Student: What is the target, and where does the binder sit on it?

Tutor: It is a CBM2 domain-containing protein from Micromonospora, possibly just one domain of it. The binder, a nanobody, sits on a patch of strands and neighboring loops.

Student: The target sequence is: MLTASYRLQSADADSIQAELVVRNGTGGPIEWQLDLAFSAEVTGLRASSGPGVSVSIKGGGRYLLSGSKPLAAGVTQTVQLRVSRTGGGDYPLGCVLNGSPCGTG

The starting nanobody is: QVQLQESGGGLVQAGGSLRLSCAASGTISFIYLMGWYRQAPGKEREFVATIIYFGSTKYADSVKGRFTISRDNAKNTVYLQMNSLKPEDTAVYYCAVQLSWSDDRLYWGQGTQVTVSS

The predicted pose of the binder on its target:
């Protein structure tokens, strides 16, 4: 099973630091895309990961993240997030990995 | 907070069609998930279909190929197109929403009766 979780690390009035942990529990390599929706008060998102990750801005606090290469079977990729904001909650309003809800962990 | 109003239920003969609607109102900035559940007399409430804000859908096996869920995000409204109806589809159909992925609380409507006669 391909899964993702959002782990809050710290939050200030104008920023959030969090991790996305993407785990490939399937039997083979898989390409992943993750749709992340924050409130419209989120003004920016920066993502980094050792294997590589790209970010597409959708507007209104919504972002699409993609792993730069397929994630090998049994492997976990951790994505570091830095979120800029003027308000809103510390957690995404929406989190969808390859069309399925992210985990809640 | 959030109020849900279902409509479109009724009496229909087997093989017929109905379209359910559910409008969400109140203080709402985002609705993560909208869906339909149903409860027949003497049975537990069961999942029918859900749709998340990117249009990804999930269906109960018993309705796949016959029912189609859709949503209009501008109107905060979810629809259930029910085709090829069978007597076993007879139930009260409930609209449900989850406002945020990170908060799994469901808000429920009052239900609309669907009766399929043979």
């Amino acid at each position: 099973m391909l899964t993702a979780s959002y782990r809050l690390q710290s939050a200030d009035a104008d920023s959030i630091q969090a991790e996305l942990v993407v785990r490939n529990g399937t039997g083979g390599p898989i390409e992943w895309q993750l749709d992340l929706a924050f409130s419209a008060e989120v003004t920016g998102l920066r993502a980094s990961s050792g294997p590589g990750v790209s970010v597409s801005i959708k507007g209104g606090g919504r972002y699409l993240l993609s792993g730069s290469k397929p994630l090998a079977a049994g492997v976990t990729q951790t994505v570091q997030l830095r979120v800029s904001r003027t308000g809103g909650g510390d957690y995404p309003l929406g989190c969808v990995l390859n069309g399925s809800p992210c985990g809640t962990g | 907070q959030v109020q849900l109003q279902e409509s479109g239920g009724g009496l229909v003969q087997a093989g017929g069609s109905l379209r359910l609607s559910c409008a969400a109102s109140g203080t709402i900035s985002f609705i993560y998930l909208m869906g339909w559940y149903r409860q027949a007399p003497g049975k537990e409430r069961e999942f029918v279909a859900t749709i998340i804000y990117f249009g990804s859908t999930k269906y109960a096996d018993s309705v796949k190929g016959r029912f189609t869920i859709s949503r209009d995000n501008a109107k905060n409204t979810v629809y259930l197109q029910m085709n090829s109806l069978k007597p076993e589809d007879t139930a009260v159909y409930y609209c449900a929403v989850q406002l945020s992925w990170s908060d799994d609380r469901l808000y429920w409507g009052q239900g609309t009766q669907v009766t399929v006669s043979s």

How are its variants judged?

Tutor: Every structure and outcome here comes from computation, not from measurement. Numbering runs sequentially along each chain, not by an antibody scheme.

Student: Which way does predicted affinity move on mutating the binder's tyrosine 53 to phenylalanine?

Tutor: It stays about level, so we keep tyrosine. In CDR2, Tyr53 hydrogen-bonds to the side chain and backbone of target Asp35 and touches Ala37, Arg62, Gly94 and Val96. Phenylalanine, lacking the hydroxyl, retains only Arg62, and binder Ile52 loses target Val96. The contacts don't explain why this costs so little.

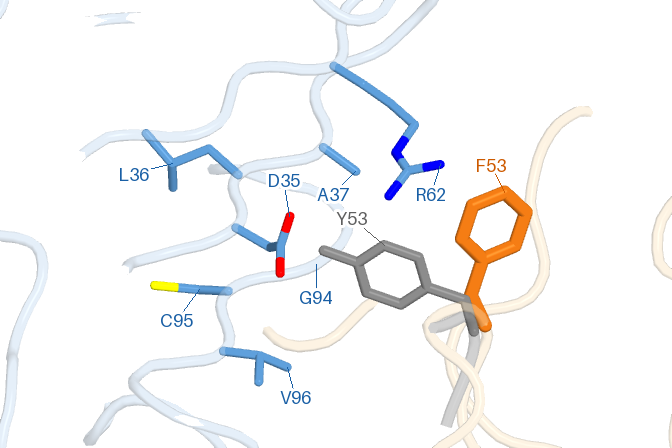
Tyrosine 53 (gray) to phenylalanine (orange), with target residues including Asp35, Arg62 and Val96 in blue. Dashes in these pictures mark polar contacts in a single prediction; the text counts only contacts that most of the models share.

Student: What would you expect the binder's serine 100 to arginine to do to binding?

Tutor: Probably weaken it greatly. This CDR3 serine rests against target Leu93, and with arginine the binder has no reliable pose. A long, charged side chain may not fit beside that leucine.

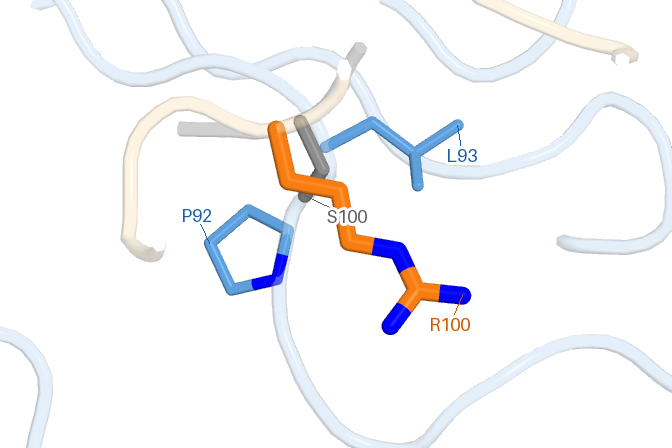
Serine 100 to arginine, near target Pro92 and Leu93.

Student: Does serine 100 to aspartate undermine what the working design does well?

Tutor: Yes, severely, in the prediction. The contact with target Leu93 gives way to an uncertain placement. Both charges fare badly, perhaps because they are costly to shield from water beside a hydrophobic residue.

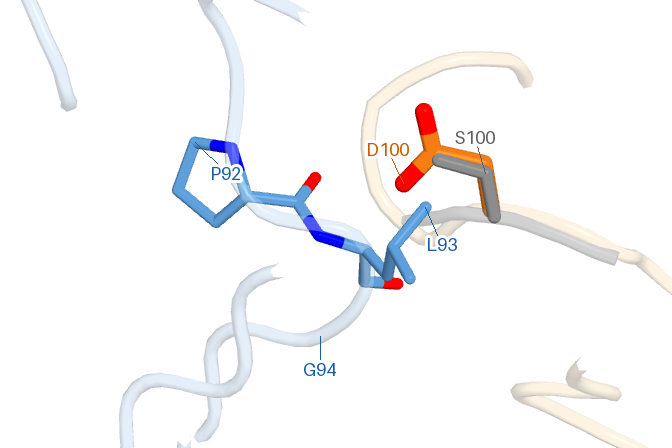
Serine 100 to aspartate, overlaid on the earlier pose, with target Pro92, Leu93 and Gly94.

Student: Say we changed that serine 100 to glycine. Gain, loss, or no real change?

Tutor: A predicted loss, though a milder one. Glycine has no side chain to lay against target Leu93 and may loosen the loop, but the pose is too uncertain to tell.

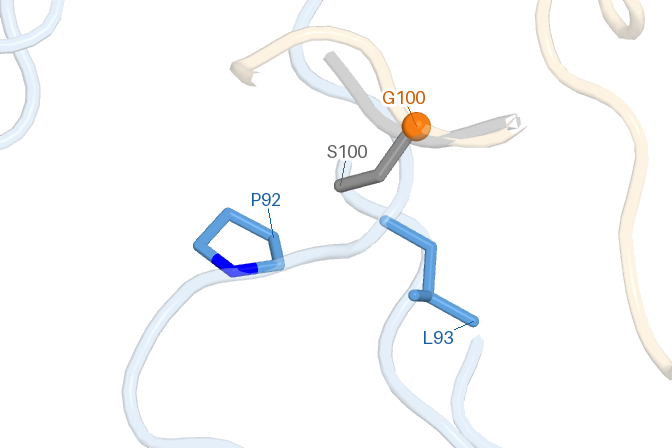
Serine 100 to glycine, beside target Pro92 and Leu93.

Student: Where does affinity go with the binder's serine 102 to tyrosine?

Tutor: Downward, as modelled. Ser102, in CDR3, touches target Tyr91 and hydrogen-bonds to the backbone of Pro92. The variant finds no convincing pose; a bulky ring probably cannot reproduce that close approach.

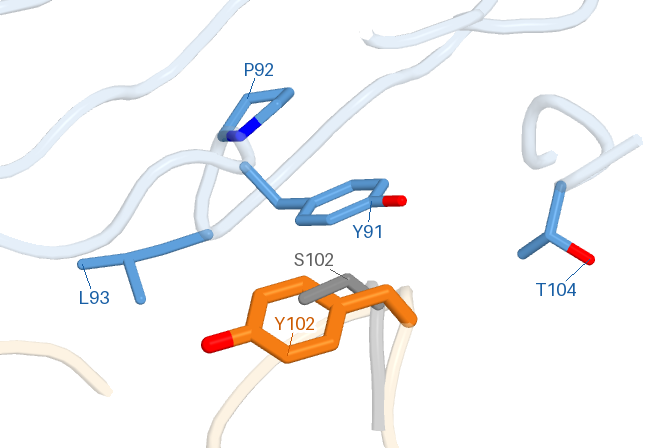
Serine 102 to tyrosine, with target Tyr91, Pro92 and Thr104.

Student: What should the binder's tyrosine 32 to phenylalanine do to binding strength, if anything?

Tutor: It is predicted to strengthen it, and this becomes the working design. The CDR1 ring keeps target Gly94 and Val96 and adds Pro101, although binder Tyr53 loses target Arg62 and binder Trp101 loses target Thr104. Shedding the hydroxyl plausibly suits this nonpolar patch.

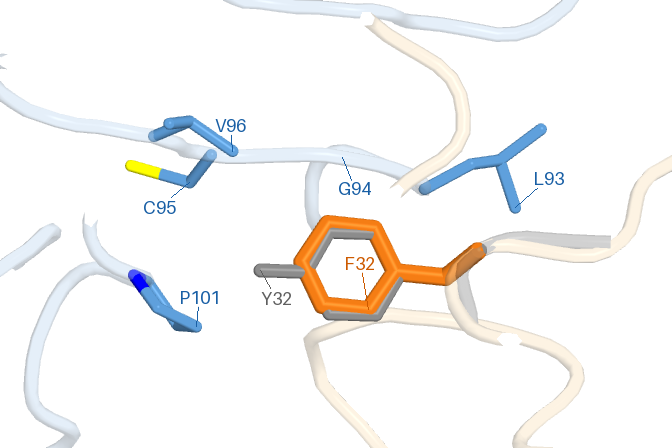
Tyrosine 32 to phenylalanine, with target Gly94, Val96 and Pro101.

Student: Does the binder's serine 102 to threonine undermine that design?

Tutor: Yes, predicted binding falls sharply. Serine lies against target Tyr91, whereas the threonine variant cannot be placed with confidence. The hydroxyl remains, so even an extra methyl group may be too much here.

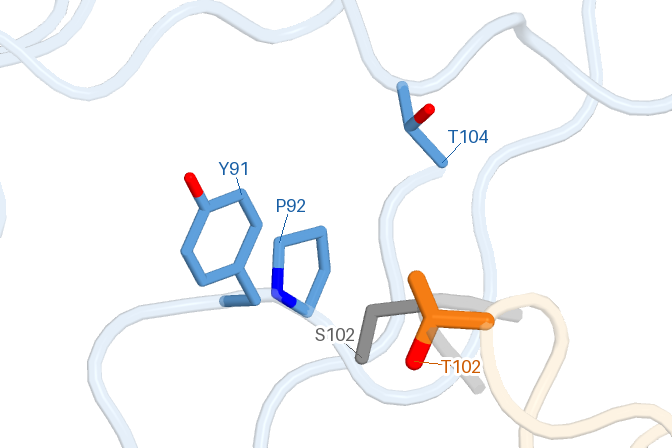
Serine 102 to threonine, near target Tyr91, Pro92 and Thr104.

Student: Suppose we mutated the binder's serine 100 to tyrosine. Gain, loss, or neither?

Tutor: A large computed loss. A ring could in principle cover target Leu93 better than serine, yet no dependable pose emerges. Taken together, the replacements suggest this position needs a small, uncharged side chain.

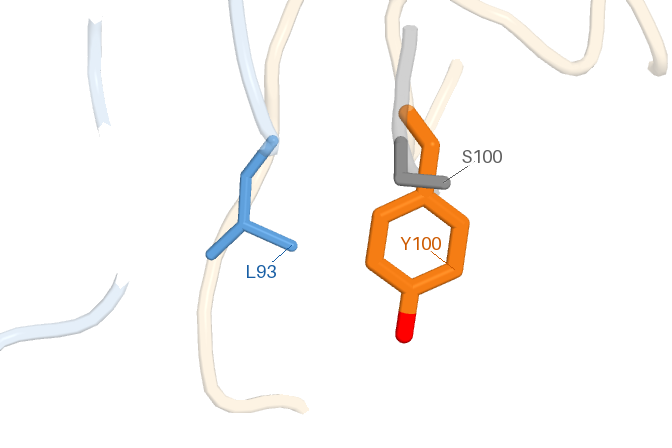
Serine 100 to tyrosine, beside target Leu93.

Student: In which direction does the binder's isoleucine 52 to tyrosine move affinity?

Tutor: Upward in the prediction, and the mutation is carried forward. Isoleucine, in CDR2, touches only target Val96, while tyrosine also reaches Pro101. Aromatic rings often sit well against proline, which may explain the gain. Nearby, binder Tyr53 regains target Arg62, and binder Phe54 trades Arg62 for Leu36.

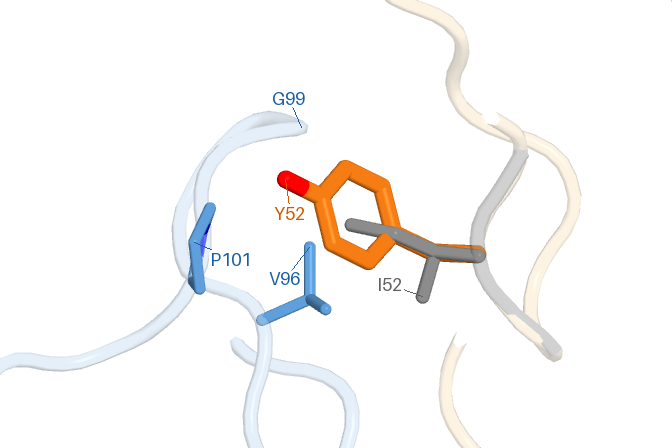
Isoleucine 52 to tyrosine, with target Val96, Gly99 and Pro101.

Student: What do you expect from the binder's phenylalanine 30 to threonine?

Tutor: Much weaker predicted binding. Phe30, in CDR1, covers target Ala37, Leu93 and Gly94, and threonine leaves the pose unresolved. It is probably too small and polar to span that surface.

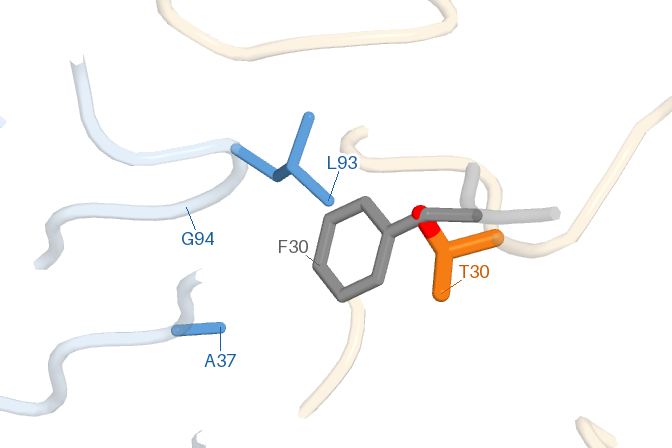
Phenylalanine 30 to threonine, overlaid on the earlier pose, with target Ala37, Leu93 and Gly94.

Student: Does tyrosine 53 to tryptophan undermine the working design?

Tutor: Yes, badly, as computed. In the working design at this point, Tyr53 touches only target Arg62, and so does tryptophan. But binder Phe54 loses target Leu36, Ala37 and Gly94, suggesting that the larger ring displaces its neighbor.

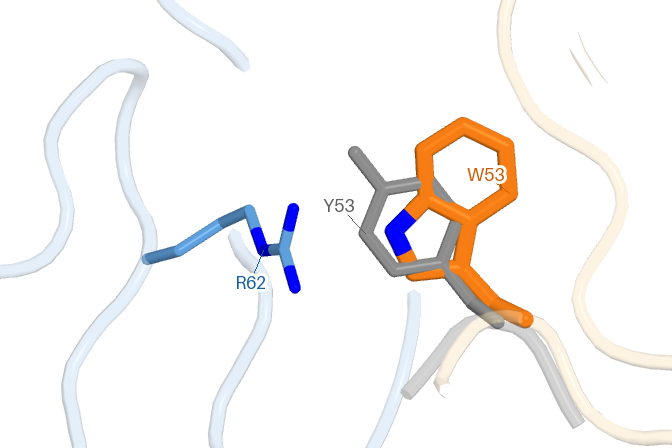
Tyrosine 53 to tryptophan, beside target Arg62.

Student: Say we engineered phenylalanine 54 to asparagine into the binder. Gain, loss, or no real change?

Tutor: A predicted gain, and it joins the working design. Phe54 covers target Asp35, Leu36, Ala37, Gly94 and Val96; asparagine keeps just Asp35 and Val96. However, binder Tyr53 recovers its packing and hydrogen bonds with Asp35, while binder Ser56 loses a hydrogen bond to the backbone of target Gly99. The two rings may have been competing for the same surface.

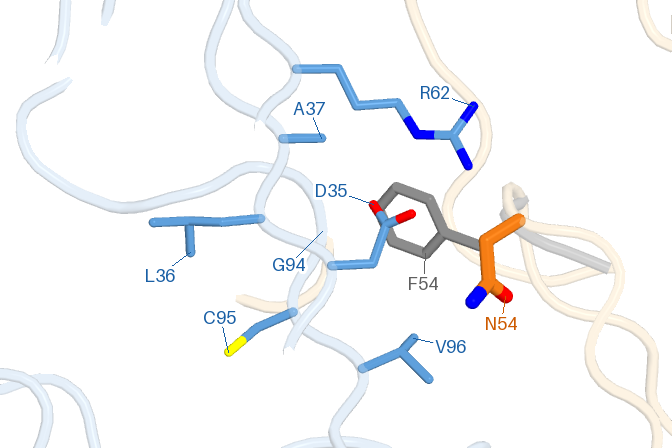
Phenylalanine 54 to asparagine, with target Asp35, Leu36, Ala37, Gly94 and Val96.

Student: How does affinity move with the binder's phenylalanine 32 to glutamine?

Tutor: Steeply downward, by prediction. The ring lies across target Gly94, Val96 and Pro101, and glutamine yields no trustworthy pose. A flexible, polar amide is presumably a poor match for that patch.

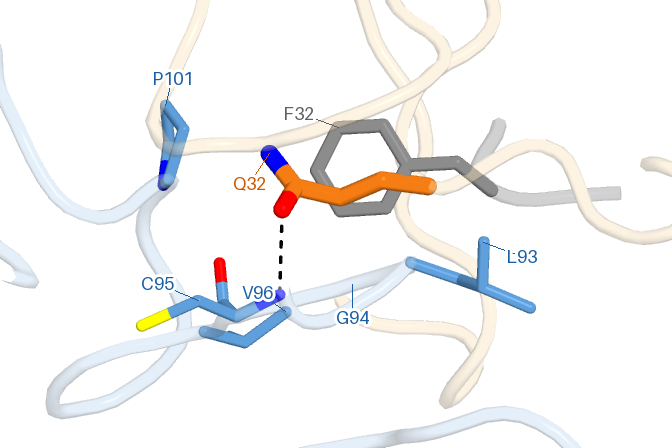
Phenylalanine 32 to glutamine, near target Gly94, Val96 and Pro101.

Student: What would the binder's tyrosine 52 to phenylalanine do to binding?

Tutor: Probably nothing; the prediction is about the same, and Tyr52 stays. Either ring contacts target Val96 and Pro101, so the hydroxyl seems dispensable.

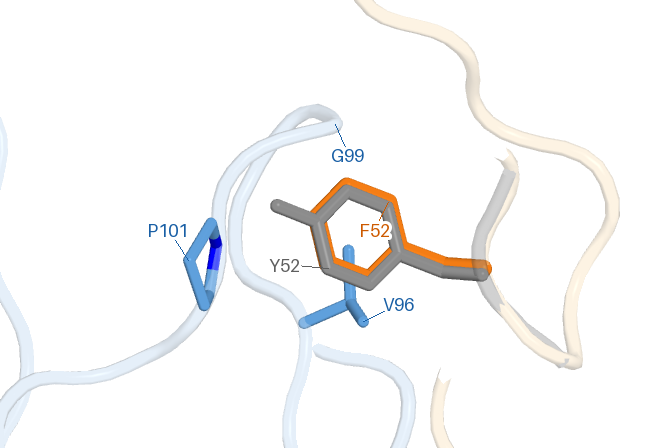
Tyrosine 52 to phenylalanine, with target Val96, Gly99 and Pro101.

Student: Does serine 56 to glycine undermine what the working design does well?

Tutor: Yes, it weakens modelled binding. Ser56, in CDR2, leans on target Gly99, whereas glycine makes no lasting contact. That small side chain may help seat the loop.

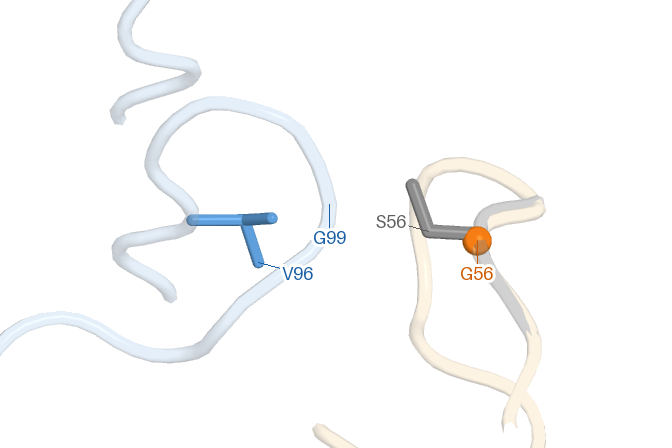
Serine 56 to glycine, near target Val96 and Gly99.

Student: Suppose we took the binder's phenylalanine 32 to serine. Gain, loss, or little change?

Tutor: A heavy predicted loss. The ring's contacts with target Gly94, Val96 and Pro101 give way to an unsettled pose. Serine is probably too short and polar to replace them.

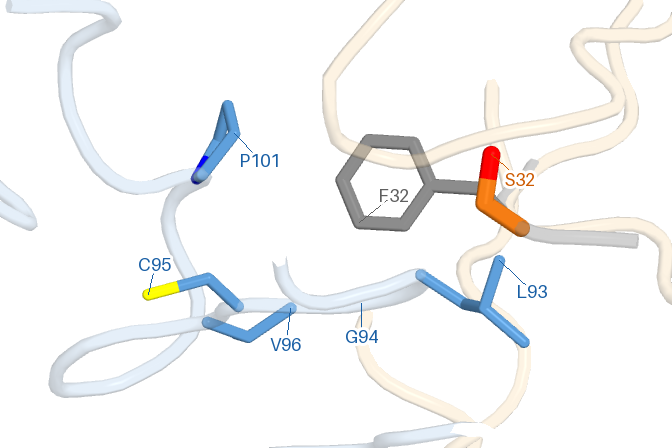
Phenylalanine 32 to serine, overlaid on the earlier pose, with target Gly94, Val96 and Pro101.

Student: Which design comes out best overall?

Tutor: The one combining tyrosine 32 to phenylalanine, isoleucine 52 to tyrosine and phenylalanine 54 to asparagine. It is predicted to bind far better than the start, with a confidently modelled interface.

Its sequence is: QVQLQESGGGLVQAGGSLRLSCAASGTISFIFLMGWYRQAPGKEREFVATIYYNGSTKYADSVKGRFTISRDNAKNTVYLQMNSLKPEDTAVYYCAVQLSWSDDRLYWGQGTQVTVSS

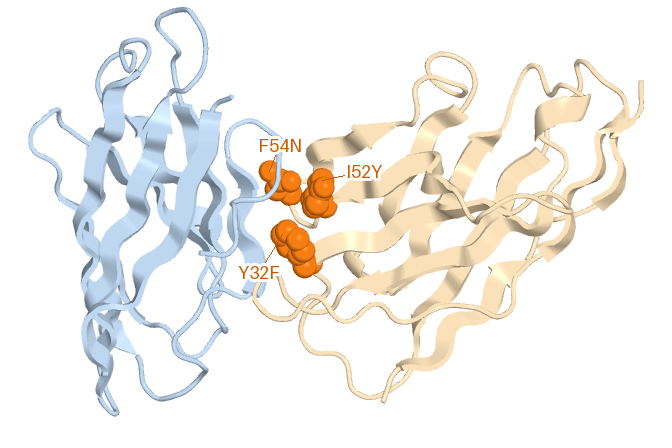
The final complex, with the target pale blue, the binder pale orange and the mutated side chains as orange spheres.

Student: So what does this target want from a binder?

Tutor: The predictions favor aromatic rings on its nonpolar surface: binder Phe30 over target Ala37, Leu93 and Gly94, and both Phe32 and a tyrosine or phenylalanine at 52 against target Val96 and Pro101. Binder Tyr53 hydrogen-bonds to target Asp35, though phenylalanine does about as well in the starting design, and asparagine is preferred to phenylalanine next door at 54.

In CDR3, Trp101 spreads over target Tyr6, Pro92, Gly94, Cys95 and Cys102 through Thr104, and hydrogen-bonds to the backbones of Leu93 and Cys102. It looks like an anchor, but no variant tests it, nor the hydrogen bond from binder Lys58 to target Ser100.

The predictions also favor small serines at binder positions 56, 100 and 102. They argue against charge at 100, added bulk at 53, 100 or 102, glycine at 56 or 100, and smaller polar residues in place of the rings at 30 and 32.